Substitutions in a minibinder against DNA-damage-inducible protein D

The target is DNA-damage-inducible protein D from Bacteroidota, or possibly one domain of it: MKKIETIVPYNQNVPLHIGAFIEAIEQLEMHFNAASMEHFFESDKELGMAIKRAMAICRNLGFPLEQHFSKRYVSNSDSHNLKIDWQMSKTAYFLTMINGDPDNPLVGRFQWELLKKMV

The starting binder has 78 residues: MTEKEKAEDARLLELMDLMVDAIKRIFDAVRIIKNSPDGKERAKARRDLRKAQKEFDEVFYEMVAVFEVGSEARRKRQ

This is the structural model for those sequences.
């Protein structure tokens, strides 16, 4: 008597108003690539760490990661190496933007604007 | 910072402000829709939600476009 019940698009502990908010801002597809954020971040390392942090937040909140992040491999023309360009939902993109390095003044500014308006 | 970069940063700050305003309006509307016993209040909140969703989406796409232009320009300079 074993049923594999996949949790609906949220973990059972996601508060109702957060789930409704995510539904209000999300559309069905991941249209946003990480490469577009290079201007906002000061290095590929900062971008990579911000993505890792955004993924950790989604994991901890019970968001299904596969609906928010998709790995895409692209080639570097000069290095003959593959590079990951993450495809992301709006939620993932937003979380990535606010999880950059504290030394990046645009990251701190964005975090402050959020805090100022939500508190 | 160049003048162009200053203008881009200023626009980014405007877009952040607009985005956060839209986020707050979405939260407020969702709360009313879920909690209000008054059907007229809920109906107004649903209209408000649609407006805020549209504003959020327009601002979000504009912000991504600003990022794409800036990122491409910086890649070409390096």

The target site is mostly helical. Its hydrophobic residues include Phe21, Phe32, Phe40, Tyr93, Phe94, Met97 and Phe110, and its charged ones include Glu38, Lys90, Glu113 and Lys117. The binder lays two helices across this surface.

All structures and binding outcomes here are computational predictions, and none has been measured by experiment. Each mutant is compared with the parent sequence, meaning the best design so far.

In the first helix, binder Phe27 rests against target Phe21 and Met118. What does Phe27 to Leu do?

The ranking is essentially unchanged, and the parent sequence stays. Leucine keeps the contact with target Phe21 and loses Met118, which suggests that an aromatic ring is dispensable here.

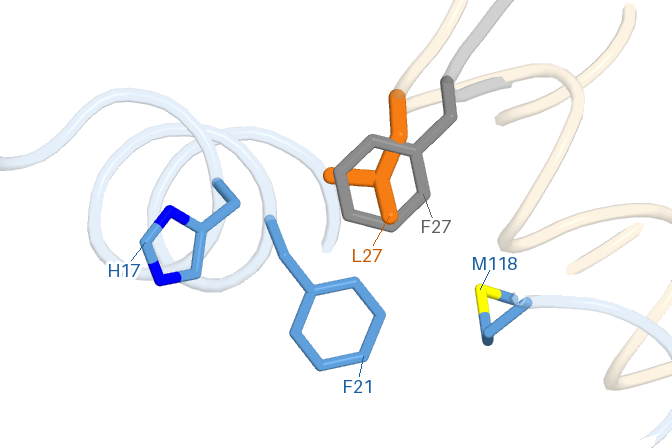
Phe27 to Leu, with the old side chain gray, the new one orange, and target His17, Phe21 and Met118 blue. These views use one predicted model apiece and draw its polar contacts as dashes; the discussion ignores those that don't recur across predictions.

In the second helix, binder Ser71 hydrogen-bonds to the backbone of target Ser36, Glu38 and His39. How does Ser71 to Trp fare?

It ranks far lower, and the model cannot place the binder reliably. A small hydroxyl can nestle against a backbone, whereas the bulky indole probably has no room there.

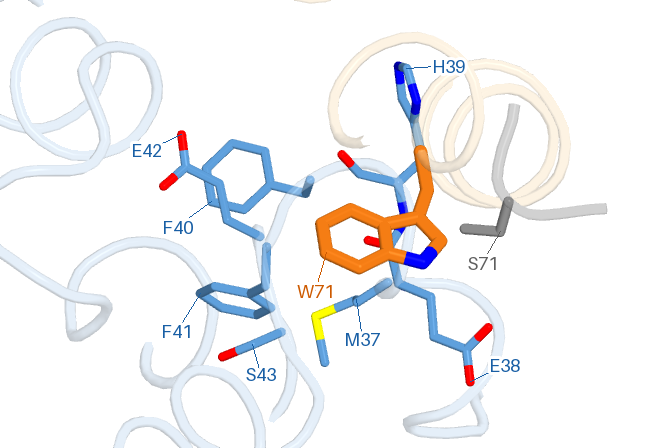
Ser71 to Trp, laid onto the parent's pose beside target Met37 through Ser43.

Binder Phe67, also in the second helix, touches target Met37, Phe40, Tyr93 and Met97. What follows from Phe67 to Asn?

Predicted affinity rises, and this mutant becomes the parent sequence. Asn67 still touches target Phe40 and now hydrogen-bonds to Tyr93, so a compact polar group may fit better than a ring. Elsewhere, binder Asp9 gains a hydrogen bond to target His39, and binder Met16 reaches target Leu106 and Arg109.

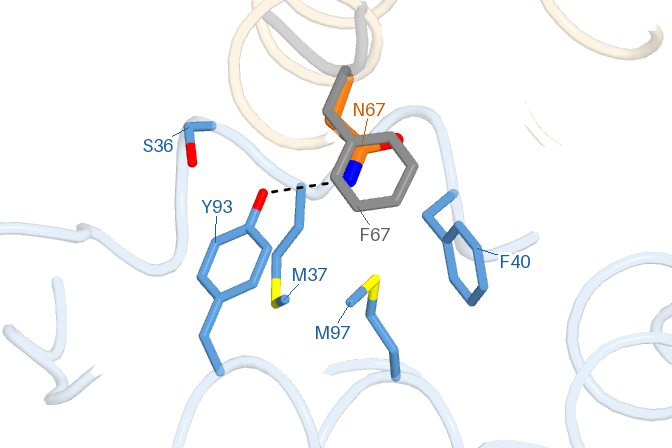
Phe67 to Asn among target Ser36, Met37, Phe40, Tyr93 and Met97.

Binder Phe27 meets target Phe21 and Met118, while binder Asp57, Tyr61 and Glu68 engage target Lys90, Phe32 and Ser36, respectively. What happens with Phe27 to Asp, Asp57 to Glu, Tyr61 to Phe and Glu68 to Asp together?

By the model, this mutant is much less likely to bind, and no dependable complex emerges. A carboxylate facing hydrophobic residues makes Asp27 a plausible cause, but the three milder substitutions may contribute.

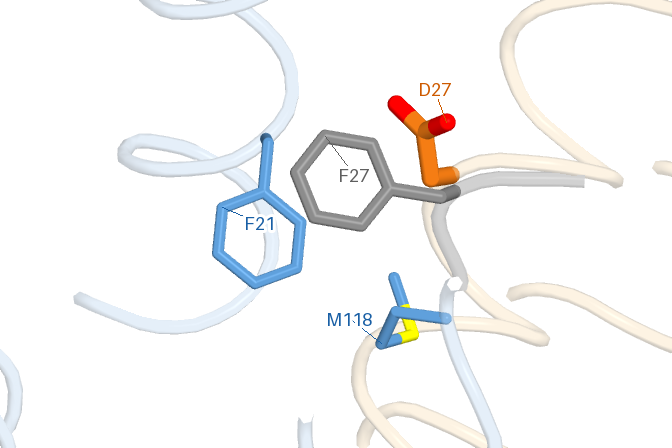
Phe27 to Asp, laid onto the parent's pose near target Phe21 and Met118.

Binder Glu8 grazes target His39, binder Lys24 and Phe27 share target Met118, and binder Met63 lies against target Met97 and Phe110. What is the combined effect of Glu8 to Asp, Lys24 to Met, Phe27 to Leu and Met63 to Gln?

The predicted effect is negative. Asp8 and Leu27 make no lasting contact, Met24 shifts to target Lys117, and Gln63 keeps only target Met97. Thinner hydrophobic coverage may be responsible, though no single substitution can be blamed.

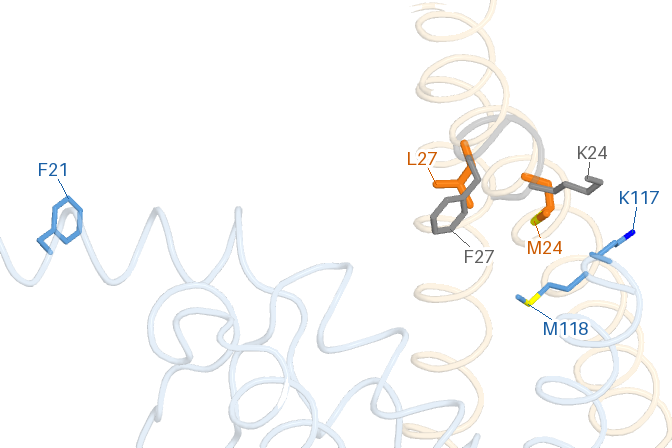
Phe27 to Leu and Lys24 to Met, with target Phe21, Lys117 and Met118.

Late in the second helix, binder Arg74 hydrogen-bonds to the backbone of target Glu38 and Phe41. Where does Arg74 to Lys rank?

It comes out about level, so arginine stays. Lysine only brushes target His39 and Phe41, suggesting that the arginine's hydrogen bonds add little.

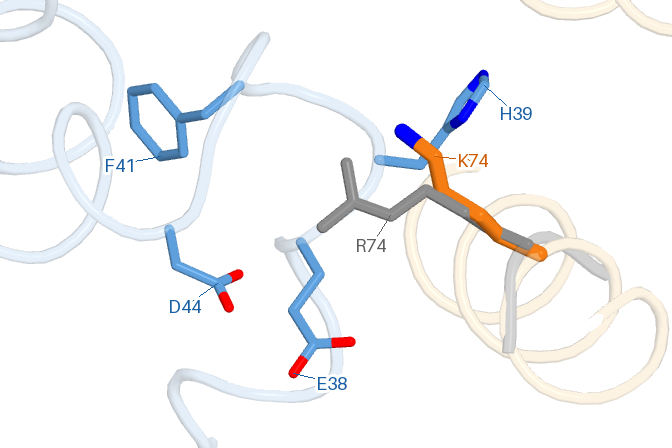
Arg74 to Lys beside target Glu38, His39, Phe41 and Asp44.

What does Phe27 to Met do where the binder's ring contacts target Phe21 and Met118?

Predicted affinity holds steady, and the parent sequence is retained. Methionine reaches both partners, although binder Lys24 loses target Met118. Like leucine on its own, it seems an adequate hydrophobic stand-in.

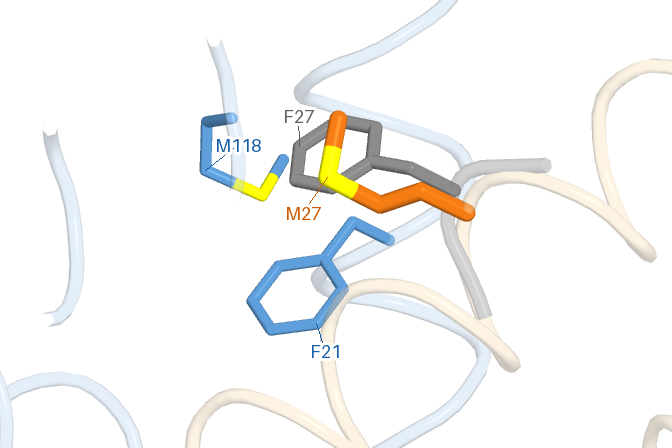
Phe27 to Met with target Phe21 and Met118.

Binder Leu49, in the second helix, makes only glancing contact with target Ala24. How does Leu49 to Phe compare?

The predicted effect is neutral, and leucine stays. The ring does settle against target Ala24, but extra contact with so small a side chain apparently counts for little.

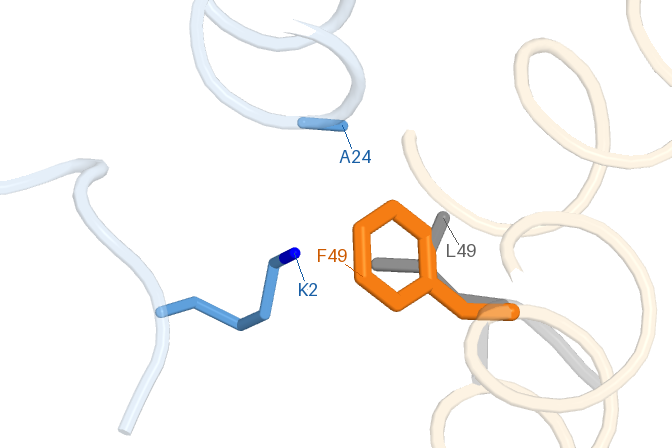
Leu49 to Phe near target Lys2 and Ala24.

Near the binder's C terminus, Arg75 forms a salt bridge with target Glu38 and a hydrogen bond to the backbone of target Ala35. What comes of Arg75 to Tyr?

Predicted affinity falls. Tyrosine finds no stable partner, probably because it lacks the positive charge and flexible reach that suit arginine to this spot.

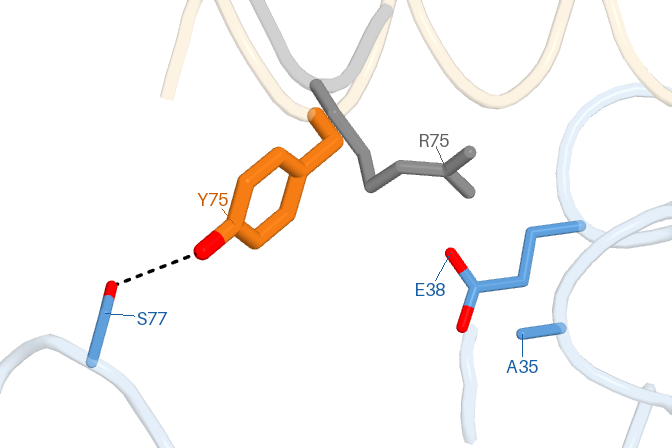
Arg75 to Tyr with target Ala35, Glu38 and Ser77.

In the first helix, binder Asp17 makes a salt bridge and a backbone hydrogen bond with target Lys117, and lies close to target Glu113. What does Asp17 to Pro do?

The mutant ranks higher and becomes the parent sequence. Pro17 rests on target Glu113, while binder Leu13 and Lys24 gain contacts with target Leu106 and Lys117, respectively. Proline usually strains a helix, but relieving the repulsion between two carboxylates may outweigh both that cost and the lost bonds.

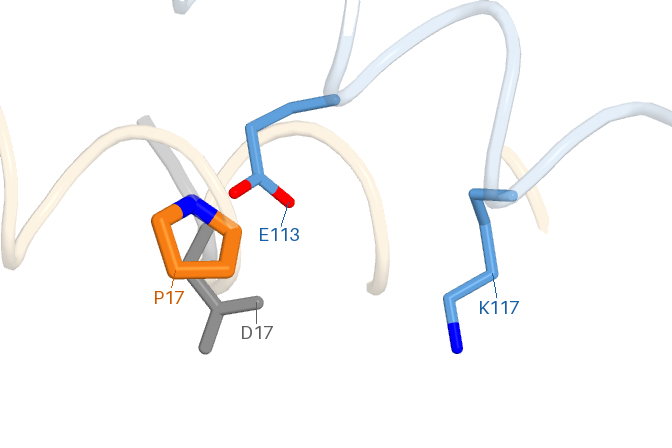
Asp17 to Pro beside target Glu113 and Lys117.

Earlier in that helix, binder Asp9 hydrogen-bonds to target His39 and touches target Leu106. How does Asp9 to Ser turn out?

The model makes this mutant less likely to bind. Serine only skims both residues, so in this setting the shorter side chain seems unable to hold the hydrogen bond.

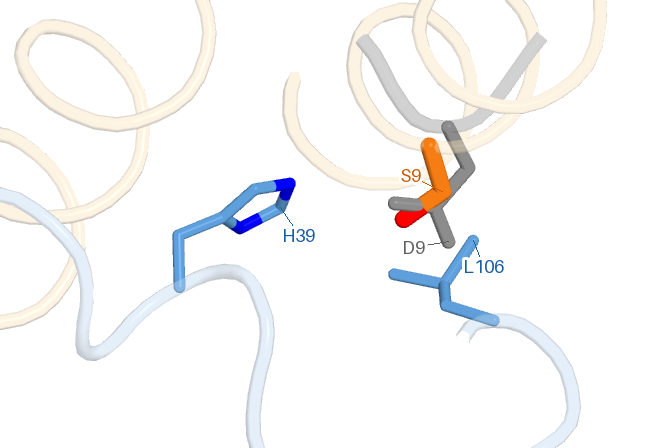
Asp9 to Ser with target His39 and Leu106.

Binder Val20 sits against target Phe110, Glu113, Leu114 and Lys117, and binder Ile23 against target Phe21, Phe94 and Met118. Binder Asn67 and Arg74 hydrogen-bond to the target's Tyr93 and backbone, respectively. What results from Val20 to Phe, Ile23 to Leu, Asn67 to Leu and Arg74 to Lys?

The combination ranks lower. Phe20 adds target Phe94, but Leu23 keeps only target Met118, and Leu67 trades its hydrogen bond for nonpolar contact. Lys74 preserves the backbone bonds. Disturbed packing along the first helix or the missing bond to target Tyr93 could each explain the drop.

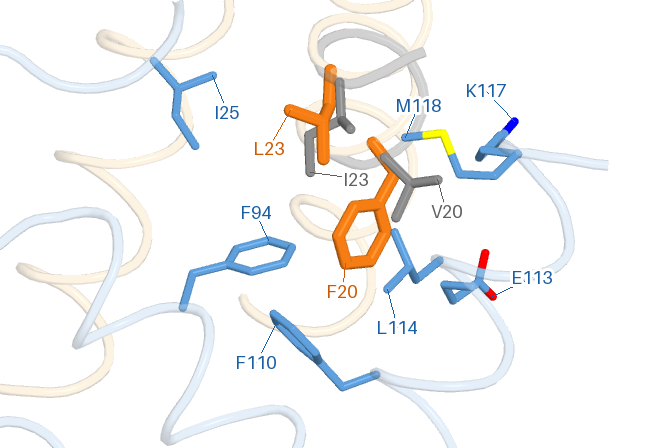
Val20 to Phe and Ile23 to Leu, with target residues including Phe94, Phe110, Leu114 and Met118.

Binder Asn67 touches target Phe40 and hydrogen-bonds to target Tyr93. What is the effect of Asn67 to Trp?

Predicted affinity falls sharply. Tryptophan spreads over target Met37, Phe40, Tyr93 and Met97, but the bond to Tyr93 disappears and binder Met63 loses target Met97. The large ring probably crowds its neighbors, consistent with the earlier preference for asparagine over phenylalanine.

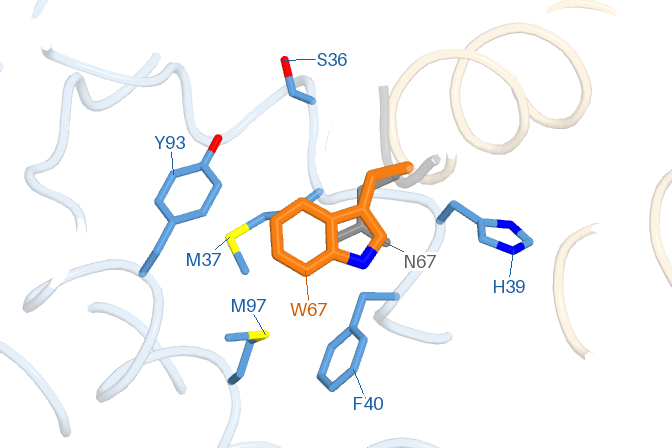
Asn67 to Trp among target residues including Met37, Phe40, Tyr93 and Met97.

Binder Glu8 and Asp9 lie by target His39, binder Val20 meets target Phe110, Glu113, Leu114 and Lys117, and binder Arg74 bonds to the target backbone. How do Glu8 to Ala, Asp9 to Ser, Val20 to Ala and Arg74 to Lys fare together?

The predicted effect is positive, and all four enter the parent sequence. Ala8 leans on target His39, and Ser9 now hydrogen-bonds to it, including through the backbone. Ala20 gives up only target Phe110, and Lys74 keeps the backbone bonds. Smaller side chains may let the first helix settle differently, but credit cannot be assigned. Ser9 ranks lower on its own, so a mutant can advance while carrying a substitution that is unfavorable alone.

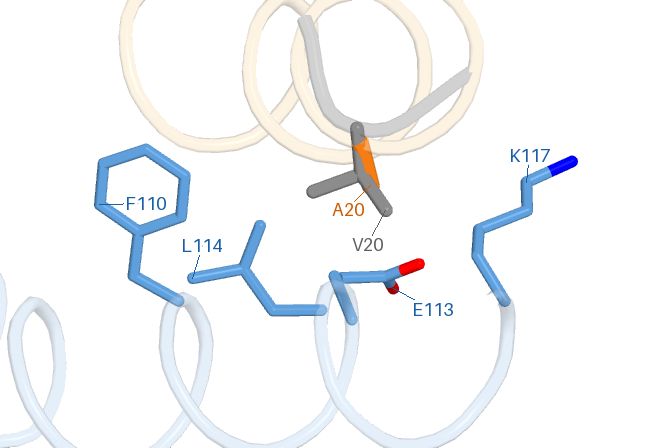
Val20 to Ala with target Phe110, Glu113, Leu114 and Lys117.

Binder Leu12, in the first helix, contacts target Phe40. Where does Leu12 to Phe rank?

It ranks lower. The ring also reaches target Met97 and Phe110, but binder Met16 loses target Phe40, binder Met63 loses target Met97, and binder Ser9 loses its backbone bond with target His39. The added bulk seems to gain contacts at its neighbors' expense.

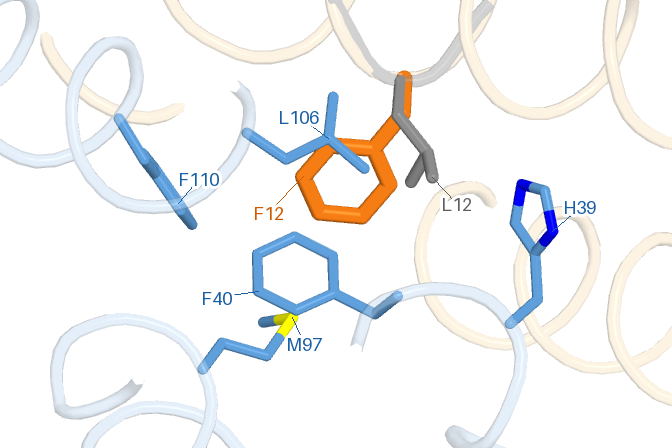
Leu12 to Phe among target His39, Phe40, Met97, Leu106 and Phe110.

What does Ala8 to His do where the binder's methyl group meets target His39?

Binding becomes less likely, by the model. His8 still touches target His39, but the backbone bond between that residue and binder Ser9 is lost. The larger side chain may hinder a close approach.

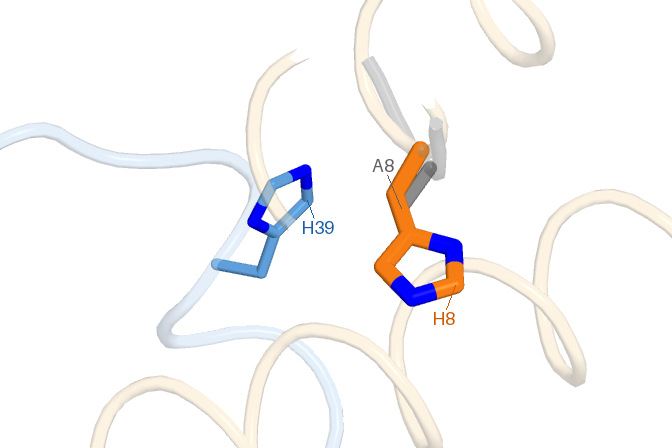
Ala8 to His beside target His39.

Binder Asp21, in the first helix, forms a salt bridge with target Lys117. What follows from Asp21 to Leu?

The ranking hardly moves, and aspartate stays. Leucine lies against target Lys117, where contact with the hydrocarbon part of the side chain may make up for the lost charge pair.

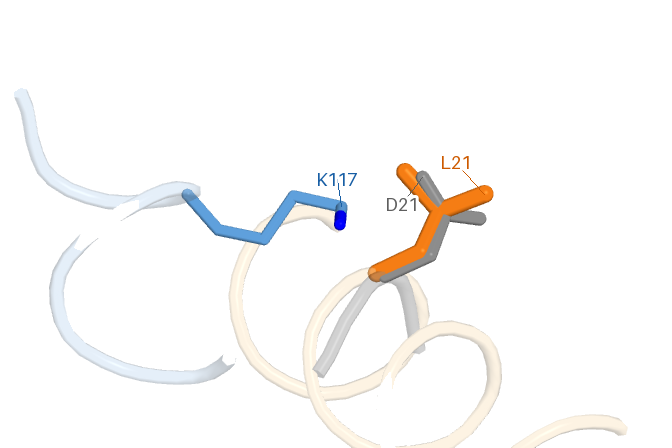
Asp21 to Leu beside target Lys117.

Binder Ala20 touches target Glu113, Leu114 and Lys117, and binder Phe56 touches target Ile25 and Lys90. Binder Asn67 bonds to target Tyr93, and binder Lys74 to the target backbone. What comes of Ala20 to Asp, Phe56 to Val, Asn67 to Leu and Lys74 to Ile?

The predicted effect is strongly negative, and the binder's placement is too uncertain for contacts to explain it. Plausibly, Asp20 repels target Glu113, Val56 covers less surface, and Leu67 and Ile74 forfeit side-chain hydrogen bonds, but their shares are unknown.

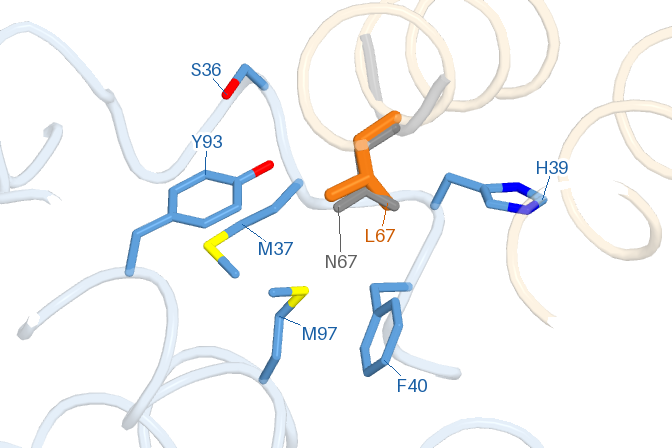
Asn67 to Leu, laid onto the parent's pose near target residues including Met37, Phe40 and Tyr93.

Binder Glu5 grazes target His39, binder Pro17 and Asp21 engage target Glu113 and Lys117, respectively, and binder Phe60 sits among target Phe32, Lys90 and Tyr93. What happens with Glu5 to Tyr, Pro17 to Ala, Asp21 to Val and Phe60 to Tyr?

This mutant ranks far lower. Tyr5 and Val21 contact target His39 and Lys117, Tyr60 keeps the same partners, and Ala17 scarcely reaches target Glu113. Binder Ser9, Leu13 and Met16 also lose interactions. A looser first helix or a poorly accommodated Tyr60 hydroxyl may contribute, but the contacts do not clearly explain so large a drop.

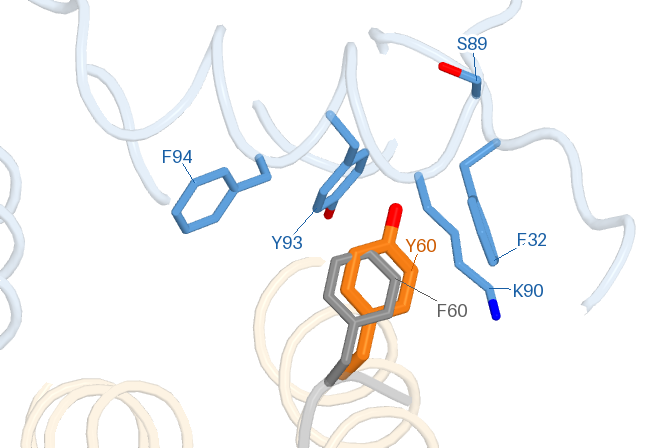
Phe60 to Tyr among target Phe32, Ser89, Lys90, Tyr93 and Phe94.

The best design overall carries Glu8 to Ala, Asp9 to Ser, Asp17 to Pro, Val20 to Ala, Phe67 to Asn and Arg74 to Lys. It ranks far higher than the start, and its interface is predicted with confidence.

Its sequence is: MTEKEKAASARLLELMPLMADAIKRIFDAVRIIKNSPDGKERAKARRDLRKAQKEFDEVFYEMVAVNEVGSEAKRKRQ

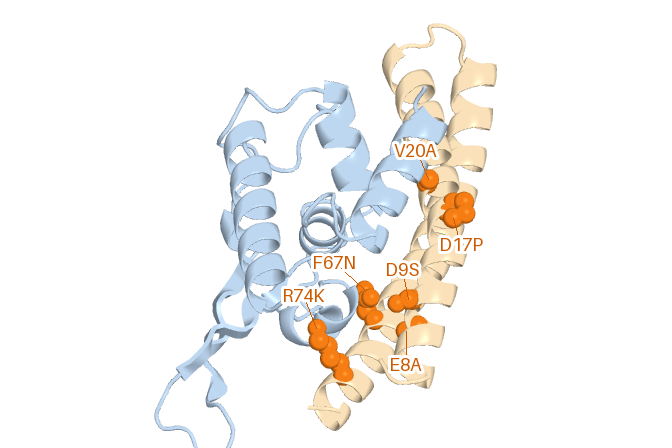
The whole final complex, with the target pale blue, the binder pale orange, and side chains that differ from the start as orange spheres.

The predictions favor a binder with a hydrophobic face that is not overfilled. In the first helix, binder Leu12, Leu13, Met16, Met19 and Ile23 together cover target Phe21, Phe40, Phe94, Leu106 and Phe110. In the second, binder Phe56, Phe60, Met63 and Val64 cover target Ile25, Phe32, Tyr93 and Met97. Most of these roles are inferred from contacts, without a single substitution to test them. Binder position 27 accepts phenylalanine, leucine or methionine, and positions 21, 49 and 74 also allow some choice.

Around that face, the model prefers well-placed polar groups on the binder: Asn67 for target Tyr93, a small Ser71 against the target backbone, and a positive Arg75 for target Glu38. Beside target Glu113, it prefers proline to aspartate at binder position 17. Small residues at binder positions 8, 9 and 20 are supported as a group. The predictions argue against large rings at binder positions 8, 12, 67 and 71, against losing Arg75 and, less certainly, against acidic residues at binder positions 20 and 27.